# Exploring a minibinder for a Nif11 domain-containing protein

The target was a Nif11 domain-containing protein from Bacteroidota.

Target sequence, possibly one domain of the full protein: MAIDKAITFVKRATSESDFRKACYRAPSRESLLEEKGFTEVEFDDAINMQLVKCQTYEQAEVYQQIRMWFLSL

Starting minibinder sequence: SYKEEARAYLAYLKEFHKKQQDDLEIILKNLRERLRKAREKLRKGLGVTEEDVEEIIGKIKMIKAYQESLVEGYKDKVAYIKREAGL

Backbone model:
Amino acid sequence: MAIDKAITFVKRATSESDFRKACYRAPSRESLLEEKGFTEVEFDDAINMQLVKCQTYEQAEVYQQIRMWFLSL
Amino acid sequence: SYKEEARAYLAYLKEFHKKQQDDLEIILKNLRERLRKAREKLRKGLGVTEEDVEEIIGKIKMIKAYQESLVEGYKDKVAYIKREAGL
Repeated sequence: MAIDKAITFVKRATSESDFRKACYRAPSRESLLEEKGFTEVEFDDAINMQLVKCQTYEQAEVYQQIRMWFLSL
Repeated sequence: SYKEEARAYLAYLKEFHKKQQDDLEIILKNLRERLRKAREKLRKGLGVTEEDVEEIIGKIKMIKAYQESLVEGYKDKVAYIKREAGL
């Protein structure tokens, strides 16, 4: 179970634009996840864990945009 | 004052919206470059299929639709705040 890795990935993706850009170097989203050691389900779980902590629309929108970025990989 | 608080929040939302749009433009830039490379490889028979190309196009369409929905949501929220604050 690599939920801890997914949480770390989400936090880096949220705060570091160079990290988000670097993820496009992977040939596919699937290969990136294999390299990072977590699954799409664990990514979704990590995002949902952050969403339930949000107190404002803007806080939640940050994670929705990270979800969209992830889907674009 | 209430109006001054509303103006400050509107300024914050404007900057937040701009950041969102800038980030989405970066995503689109990367996807368009992937598309260009995929089309070239398809033409050259270098292991890229038409399905691979269509997948990238689908992602571009998804991001553009999200971008448009954010514009509409931003406009609605600005209008609501202005109406509530008498601006």

Every structure and binding effect described here was predicted by computer rather than measured.

## Step 1: Ala11→Lys

Following Ala11→Lys, the binder was predicted to hold the target about as tightly as the parent, meaning the best design so far (here, the starting sequence). Position 11 lay in the binder's first helix, and neither the small alanine nor the long, positively charged lysine made a lasting contact with the target. The new charge apparently had nothing to act on, and the replacement was not kept.

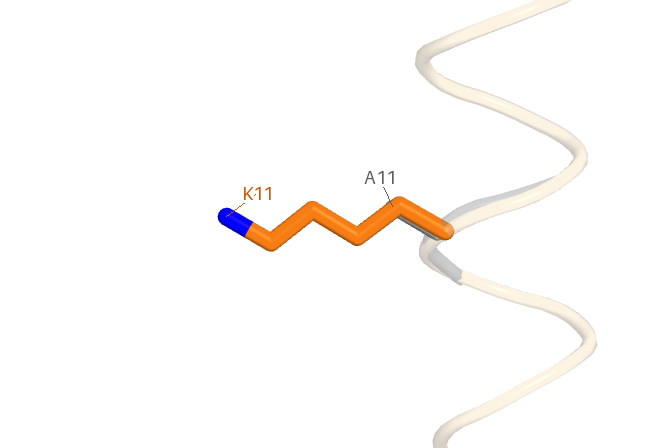
Ala11→Lys, with the old side chain in gray and the new one in orange; target residues, blue in these close-ups, are too distant to appear here. In every panel, a dashed line is a polar contact in that particular model; the description keeps to bonds found in a majority of the models.

## Step 2: Tyr12→Leu, Gln20→Glu and Tyr66→Arg

Modelling Tyr12→Leu, Gln20→Glu and Tyr66→Arg together suggested much poorer binding. In the parent's first helix, Tyr12 rested against target Glu58 and Gln20 hydrogen-bonded to target Gln65. From the second helix, Tyr66 hydrogen-bonded to target Glu61 and lay across Gln65 and Met68.

The variant could not be placed reliably on the target, so its contacts were unknown. Losing the aromatic rings may have hurt, as may adding an acid near target Glu61, but the effects could not be separated. The parent stayed.

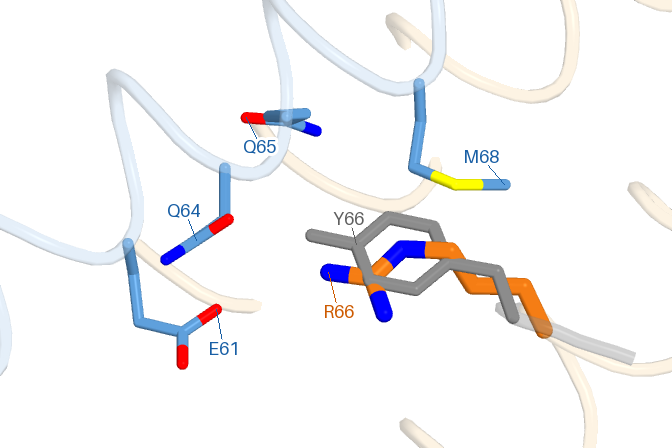
Tyr66→Arg, with target Glu61, Gln64, Gln65 and Met68.

## Step 3: Phe16→Asn

The Phe16→Asn variant was predicted to engage the target far less strongly than the parent did. Phe16, in the binder's first helix, spread its ring over target Glu58, Glu61 and Val62. A phenyl ring can cover both a valine and the carbon stems of glutamates, a job for which asparagine was probably too short and polar. No dependable bound arrangement emerged, and Phe16 was retained.

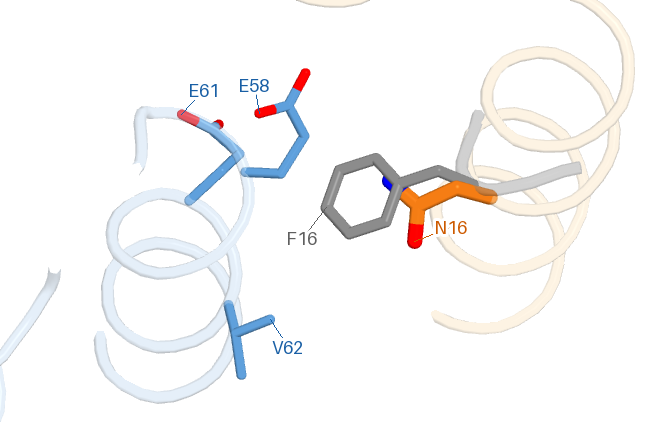
Phe16→Asn, with target Glu58, Glu61 and Val62.

## Step 4: Ile27→Gln, Lys59→Glu and Met62→Arg

Consider Ile27→Gln, Lys59→Glu and Met62→Arg. Relative to the parent, predicted affinity was sharply lowered. Binder Ile27 had leaned on target Trp69, and binder Met62 on target Met68 and Leu71. Binder Lys59 had touched target Ser72 and hydrogen-bonded to the backbone of Leu73, while sitting near the target's positively charged Arg29.

A glutamate might have been expected to suit that arginine, but it could not donate the lysine's hydrogen bond, and the other replacements put polar groups against greasy surfaces. With the variant's position uncertain, any of these could have been responsible. None was kept.

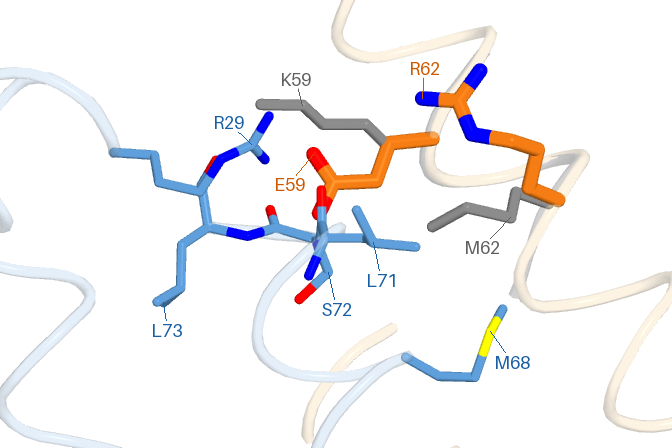
Lys59→Glu and Met62→Arg, overlaid on the parent's pose, with target Arg29, Met68, Leu71, Ser72 and Leu73.

## Step 5: Lys19→Ile, Arg34→Glu and Tyr66→Leu

For Lys19→Ile, Arg34→Glu and Tyr66→Leu, the predicted change in binding was a large decrease. In the parent's first helix, Lys19 sat near the like charge of target Arg20, while Arg34 lay against target Tyr24 and hydrogen-bonded to the backbone of Tyr24 and Ala26.

Any relief from removing the lysine seemed to be outweighed by reversing the charge at binder position 34, losing the ring and hydroxyl of binder Tyr66, or both. There was no trustworthy model of the complex to say more, and the parent stood.

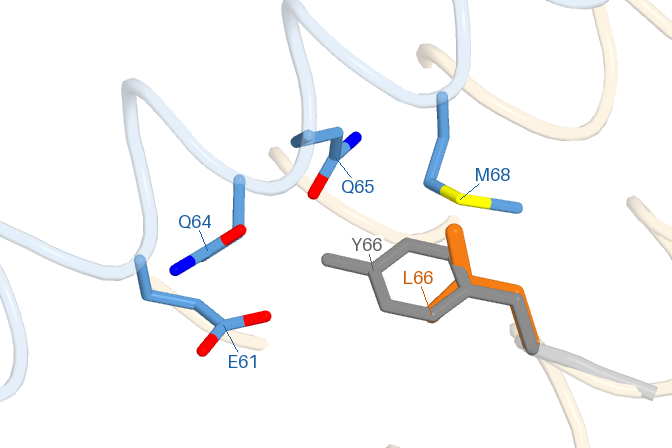
Tyr66→Leu, overlaid on the parent's pose, with target Glu61, Gln64, Gln65 and Met68.

## Step 6: Gln20→Ala

The Gln20→Ala variant's affinity was estimated to be close to the parent's. Binder Gln20 had packed against target Gln65 and hydrogen-bonded to it through both side chain and backbone, whereas alanine only grazed it. Binder Leu24 also lost contact with that glutamine, and binder Arg34 lost its hydrogen bonds to the target backbone. These interactions apparently contributed little overall, perhaps because polar groups can bond to water instead. The alanine was not adopted.

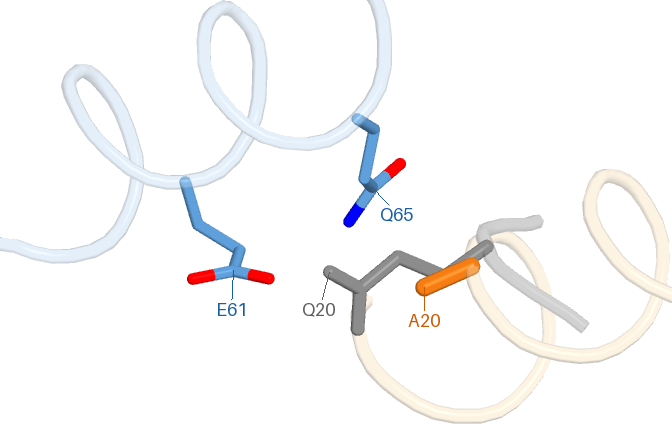
Gln20→Ala, with target Glu61 and Gln65.

## Step 7: Arg34→Trp

Following Arg34→Trp, the binder was expected to hold the target much less tightly. A flexible cation that had reached target Tyr24 and Ala26 became a bulky, neutral ring system, and the binder no longer had a well-defined position on the target. Step 6 had shed this arginine's hydrogen bonds without evident cost, so added bulk or lost charge seemed a likelier cause. Arg34 stayed.

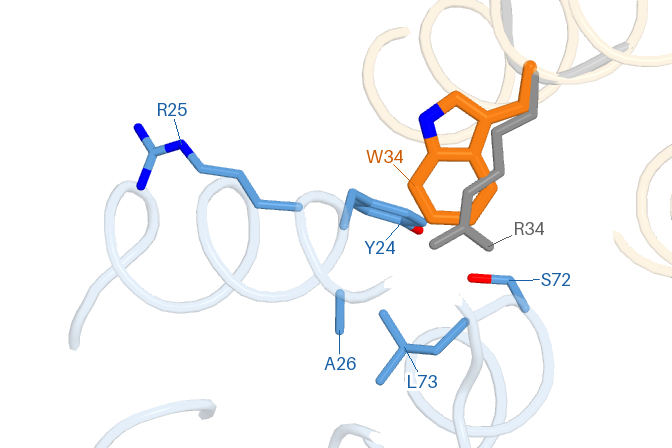
Arg34→Trp, overlaid on the parent's pose, with target Tyr24, Arg25, Ala26, Ser72 and Leu73.

## Step 8: Asp23→Tyr

Calculations on Asp23→Tyr suggested far poorer binding. Asp23, in the binder's first helix, had formed a salt bridge with target Arg20. Tyrosine removed the negative charge and demanded much more room. Either could have disrupted the interface, and the variant's placement was too uncertain to tell which. The replacement was discarded.

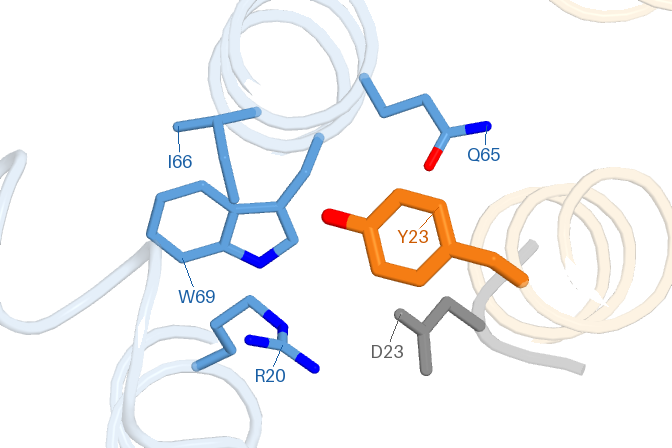
Asp23→Tyr, with target Arg20, Gln65, Ile66 and Trp69.

## Step 9: Met62→Trp

The Met62→Trp variant was computed to engage the target much less strongly than the parent did. Met62, in the binder's second helix, had nestled against target Met68 and Leu71. Tryptophan is also hydrophobic, yet it yielded no convincing complex. This patch may have needed a slender, flexible side chain that could mould itself to its neighbours. The methionine remained.

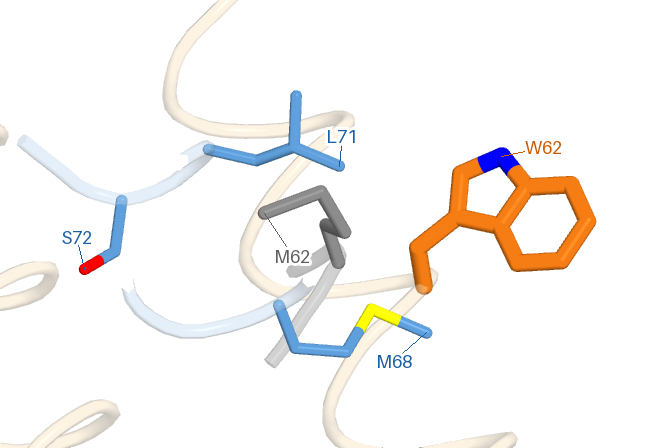
Met62→Trp, with target Met68, Leu71 and Ser72.

## Step 10: Leu70→His, Val71→Glu and Ala79→Lys

Take Leu70→His, Val71→Glu and Ala79→Lys, all in the binder's second helix. Predicted affinity was neither appreciably raised nor lowered. Leu70 had only brushed target Glu61 and Gln65, and histidine made similarly light contact with target Tyr57 and Glu61. Binder positions 71 and 79 had no regular partner on the target before or after.

Binder Arg34 gave up its hydrogen bond to the backbone of target Ala26, again without apparent penalty. The replacements seemed too peripheral to matter and were not carried forward.

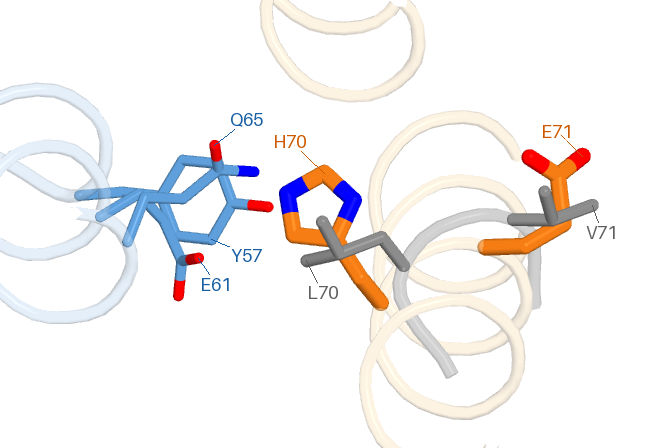
Leu70→His and Val71→Glu, with target Tyr57, Glu61 and Gln65.

## Step 11: Tyr9→Arg

For Tyr9→Arg, the predicted change in binding was a large increase. Tyr9, early in the binder's first helix, had rested on target Glu58 and hydrogen-bonded to it. Arginine formed a salt bridge with the same residue.

That glutamate was also flanked by binder Tyr12, Leu13 and Phe16. An acid partly screened from water by such neighbours plausibly gained more from an opposite charge than from a neutral hydroxyl. Since nothing else was replaced, the gain belonged to Arg9, and this variant became the parent.

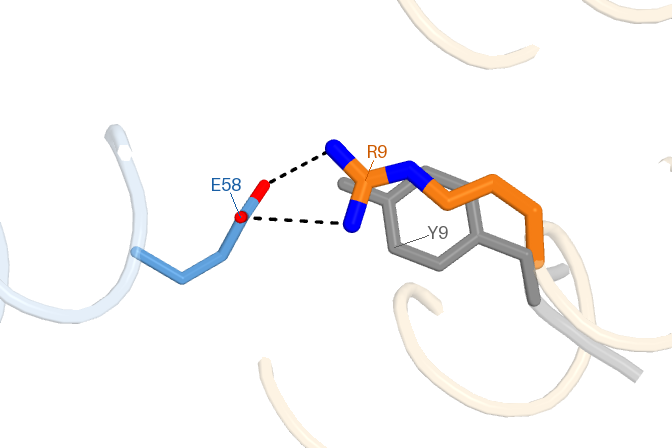
Tyr9→Arg, with target Glu58.

## Step 12: Phe16→Tyr, Ile26→Val and Tyr66→Asn

With Phe16→Tyr, Ile26→Val and Tyr66→Asn, affinity was estimated to be far below the new parent's. The first replacement added a hydroxyl to the ring covering target Glu58, Glu61 and Val62. The second shortened a side chain that touched target Lys21, and the third removed the ring lying over target Gln65 and Met68.

Poorer packing was a reasonable guess, but no reliable complex was obtained and no single replacement could be blamed. All three were dropped.

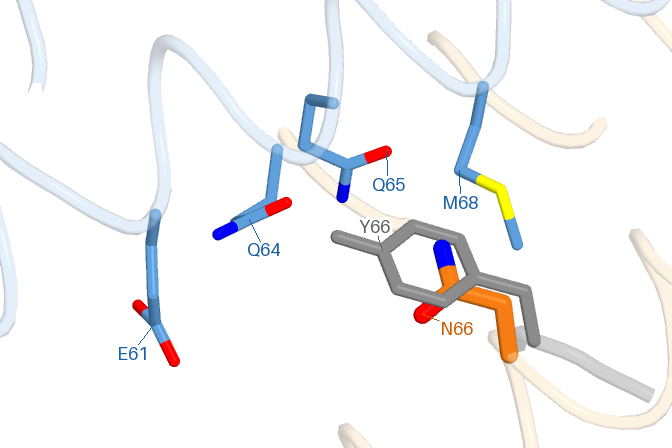
Tyr66→Asn, with target Glu61, Gln64, Gln65 and Met68.

## Step 13: Gln20→Arg, Asn30→His and Ile56→Val

Following Gln20→Arg, Asn30→His and Ile56→Val, the binder was predicted to hold the target more tightly. The binder's new Arg20 kept the packing and backbone hydrogen bond to target Gln65, though not the side-chain bond. Binder His30 lay against target Tyr24, as the asparagine had, and binder position 56 remained without a steady contact. Binder Arg34 lost its hydrogen bonds to the target backbone.

These contacts did not explain the gain. Positive charge near target Glu61 may have helped, or histidine's ring may have fitted the tyrosine better, but neither was tested alone. All three replacements passed into the new parent.

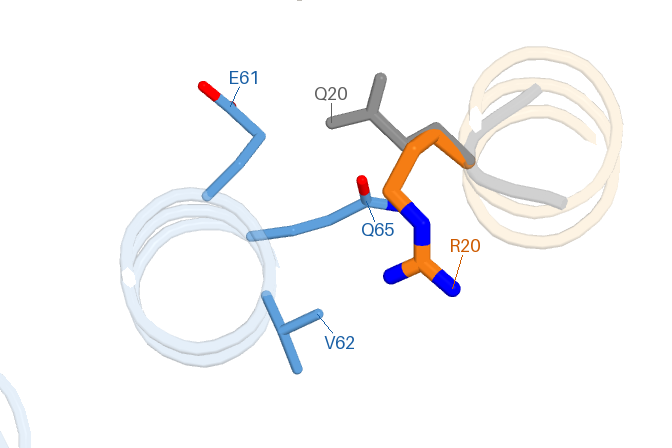
Gln20→Arg, with target Glu61, Val62 and Gln65.

## Step 14: Glu72→Gln

Modelling Glu72→Gln suggested essentially unchanged binding. This replacement in the binder's second helix removed a negative charge while preserving shape, and neither residue kept in touch with the target. As in step 1, making the binder more positive away from the interface seemed to achieve little. The parent was retained.

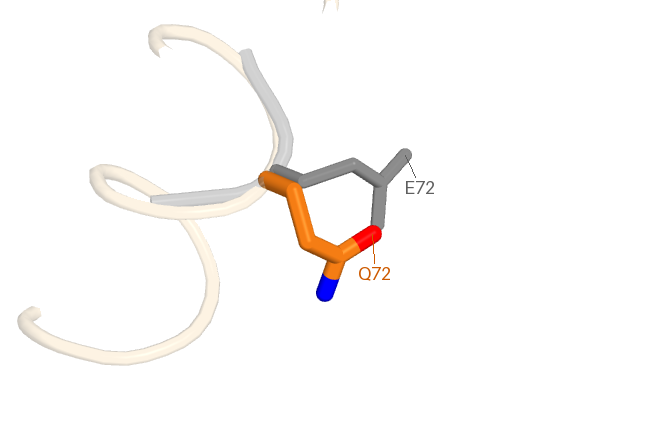
Glu72→Gln, with no target residue near enough to draw.

## Step 15: Asp23→Glu, Glu68→Ala and Leu70→Val

The variant carrying Asp23→Glu, Glu68→Ala and Leu70→Val was predicted to engage the target about as strongly as the parent did. Binder Glu23 preserved the salt bridge with target Arg20, which, alongside step 8, suggested that an acid of either length would serve. Binder position 68 stayed clear of the target, and the shorter Val70 lost leucine's contact with target Glu61.

Elsewhere, binder Arg20 gained a hydrogen bond to target Gln65, binder Lys77 gained a salt bridge with target Glu58, and binder Tyr66 lost its hydrogen bond to target Glu61. These shifts may have cancelled out, and the parent stayed.

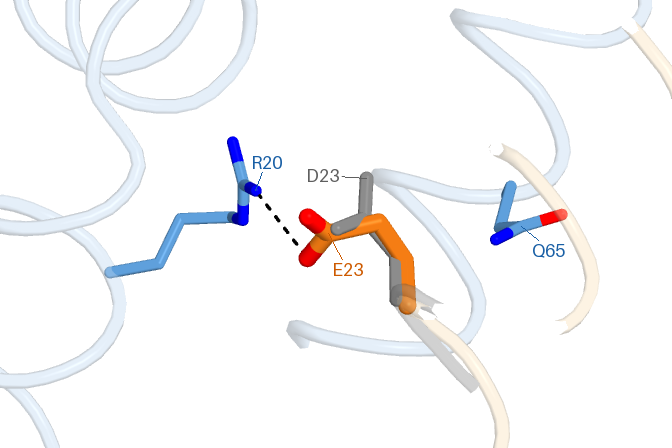
Asp23→Glu, with target Arg20 and Gln65.

## Step 16: Arg20→Glu, Arg34→Ile and Lys59→His

Consider Arg20→Glu, Arg34→Ile and Lys59→His in the binder. Relative to the parent, computed affinity was greatly lowered. The parent's Arg20 lay on target Gln65, its Arg34 by now only skimmed target Ser72 and Leu73, and its Lys59 hydrogen-bonded to the backbone of that leucine.

The variant found no clear seat on the target. As in step 2, a glutamate at binder position 20 may have repelled target Glu61, but the other replacements again obscured the cause. None was kept.

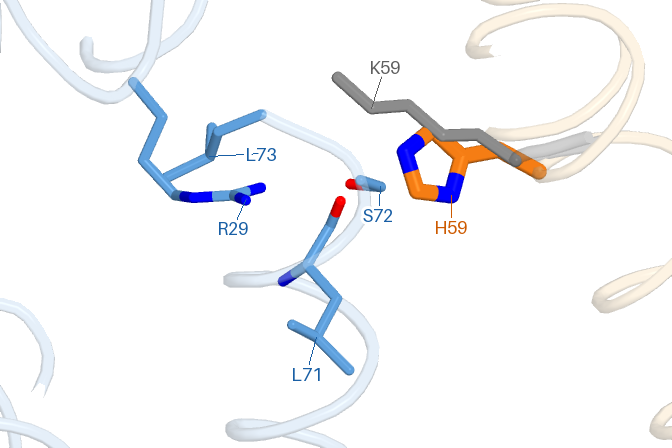
Lys59→His, overlaid on the parent's pose, with target Arg29, Leu71, Ser72 and Leu73.

## Step 17: Lys59→Tyr

For Lys59→Tyr, the predicted change in binding was a decrease. Tyrosine settled against target Leu71, giving up lysine's contact with target Ser72 and its hydrogen bond to the Leu73 backbone. It also removed a positive charge near target Arg29, but binder Arg34 now approached that arginine and bonded to the backbone of target Leu71.

Binder Ile27 picked up target Met68, while binder Leu13, Ile26 and Met62 lost contact with target Glu58, Lys21 and Leu71, respectively. Such widespread shifts suggested that Lys59 helped align the binder, and it was retained.

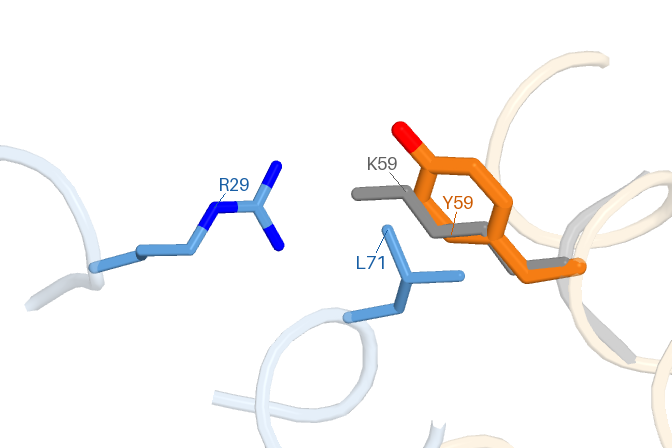
Lys59→Tyr, with the parent overlaid on the variant's pose, beside target Arg29 and Leu71.

## Step 18: Phe16→Tyr

The Phe16→Tyr variant's affinity was estimated to be lower than the parent's. Tyrosine still lay against target Glu58 and added a hydrogen bond to its backbone, but no longer covered target Glu61 and Val62. Binder Tyr12 and Leu13 came away from target Glu58, and binder Tyr66 lost its hydrogen bond to target Glu61.

Binder Arg20 gained a salt bridge with target Glu61 and a hydrogen bond to target Gln65, apparently too little to repay the lost packing. Together with step 3, this pointed to a preference for a wholly nonpolar ring. Phe16 stayed.

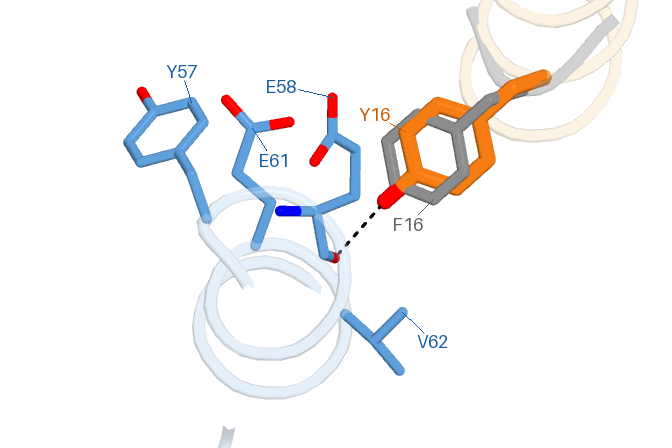
Phe16→Tyr, with target Tyr57, Glu58, Glu61 and Val62.

## Step 19: Glu55→Asp

Following Glu55→Asp, the binder was expected to hold the target about as tightly as the parent. The replacement shortened a side chain in the binder's second helix without changing its charge. Neither version made a persistent contact with the target, which probably explained the lack of effect, and the parent was unchanged.

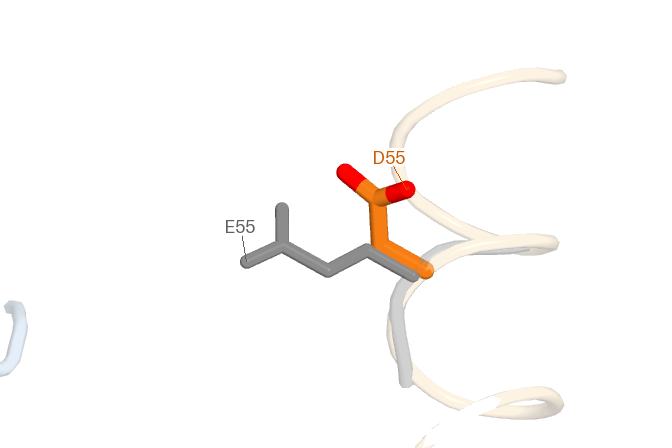
Glu55→Asp, with no target residue near enough to draw.

## The best design and what this target wants

The best design came from step 13 and carried Tyr9→Arg, Gln20→Arg, Asn30→His and Ile56→Val. It was predicted to bind far better than the starting design, with a confidently modelled interface.

Final sequence: SYKEEARARLAYLKEFHKKRQDDLEIILKHLRERLRKAREKLRKGLGVTEEDVEEVIGKIKMIKAYQESLVEGYKDKVAYIKREAGL

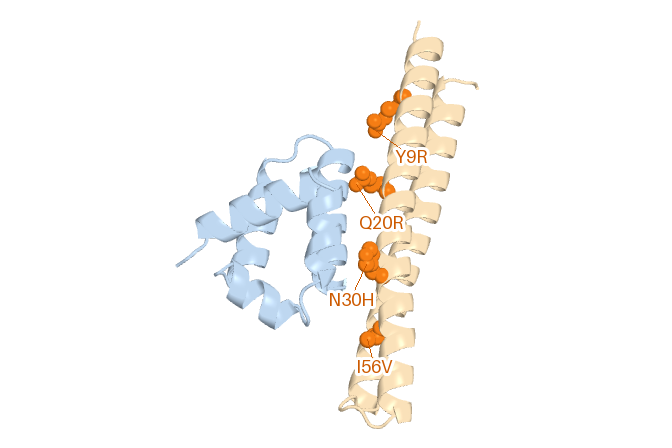
The whole final complex, with the target in pale blue, the binder in pale orange and the side chains that differ from the start as orange spheres.

The predictions favored charges placed directly against opposite charges on the target. Arginine at binder position 9, paired with target Glu58, gave the clearest gain, and either acid at binder position 23 suited target Arg20. Binder Arg20 and His30 were favored only as part of a set with Val56. Changes away from the interface made little difference.

They also favored closely fitting nonpolar side chains: phenylalanine at binder position 16 over target Glu58, Glu61 and Val62, and methionine at binder position 62 against target Met68 and Leu71. Binder Tyr66, over target Gln65 and Met68, and binder Ile27, against target Trp69, looked worth preserving, though neither was replaced alone. Near the end of the target chain, binder Lys59 was preferred to tyrosine despite the nearby target Arg29.

The predictions argued against polar groups at binder position 16 and bulky aromatics at positions 23, 34 and 62. Glutamate at binder position 20 was also suspect, though it appeared only in combinations. Several hydrogen bonds came and went with little predicted effect, so the models gave no reason to trade snug packing for an extra one.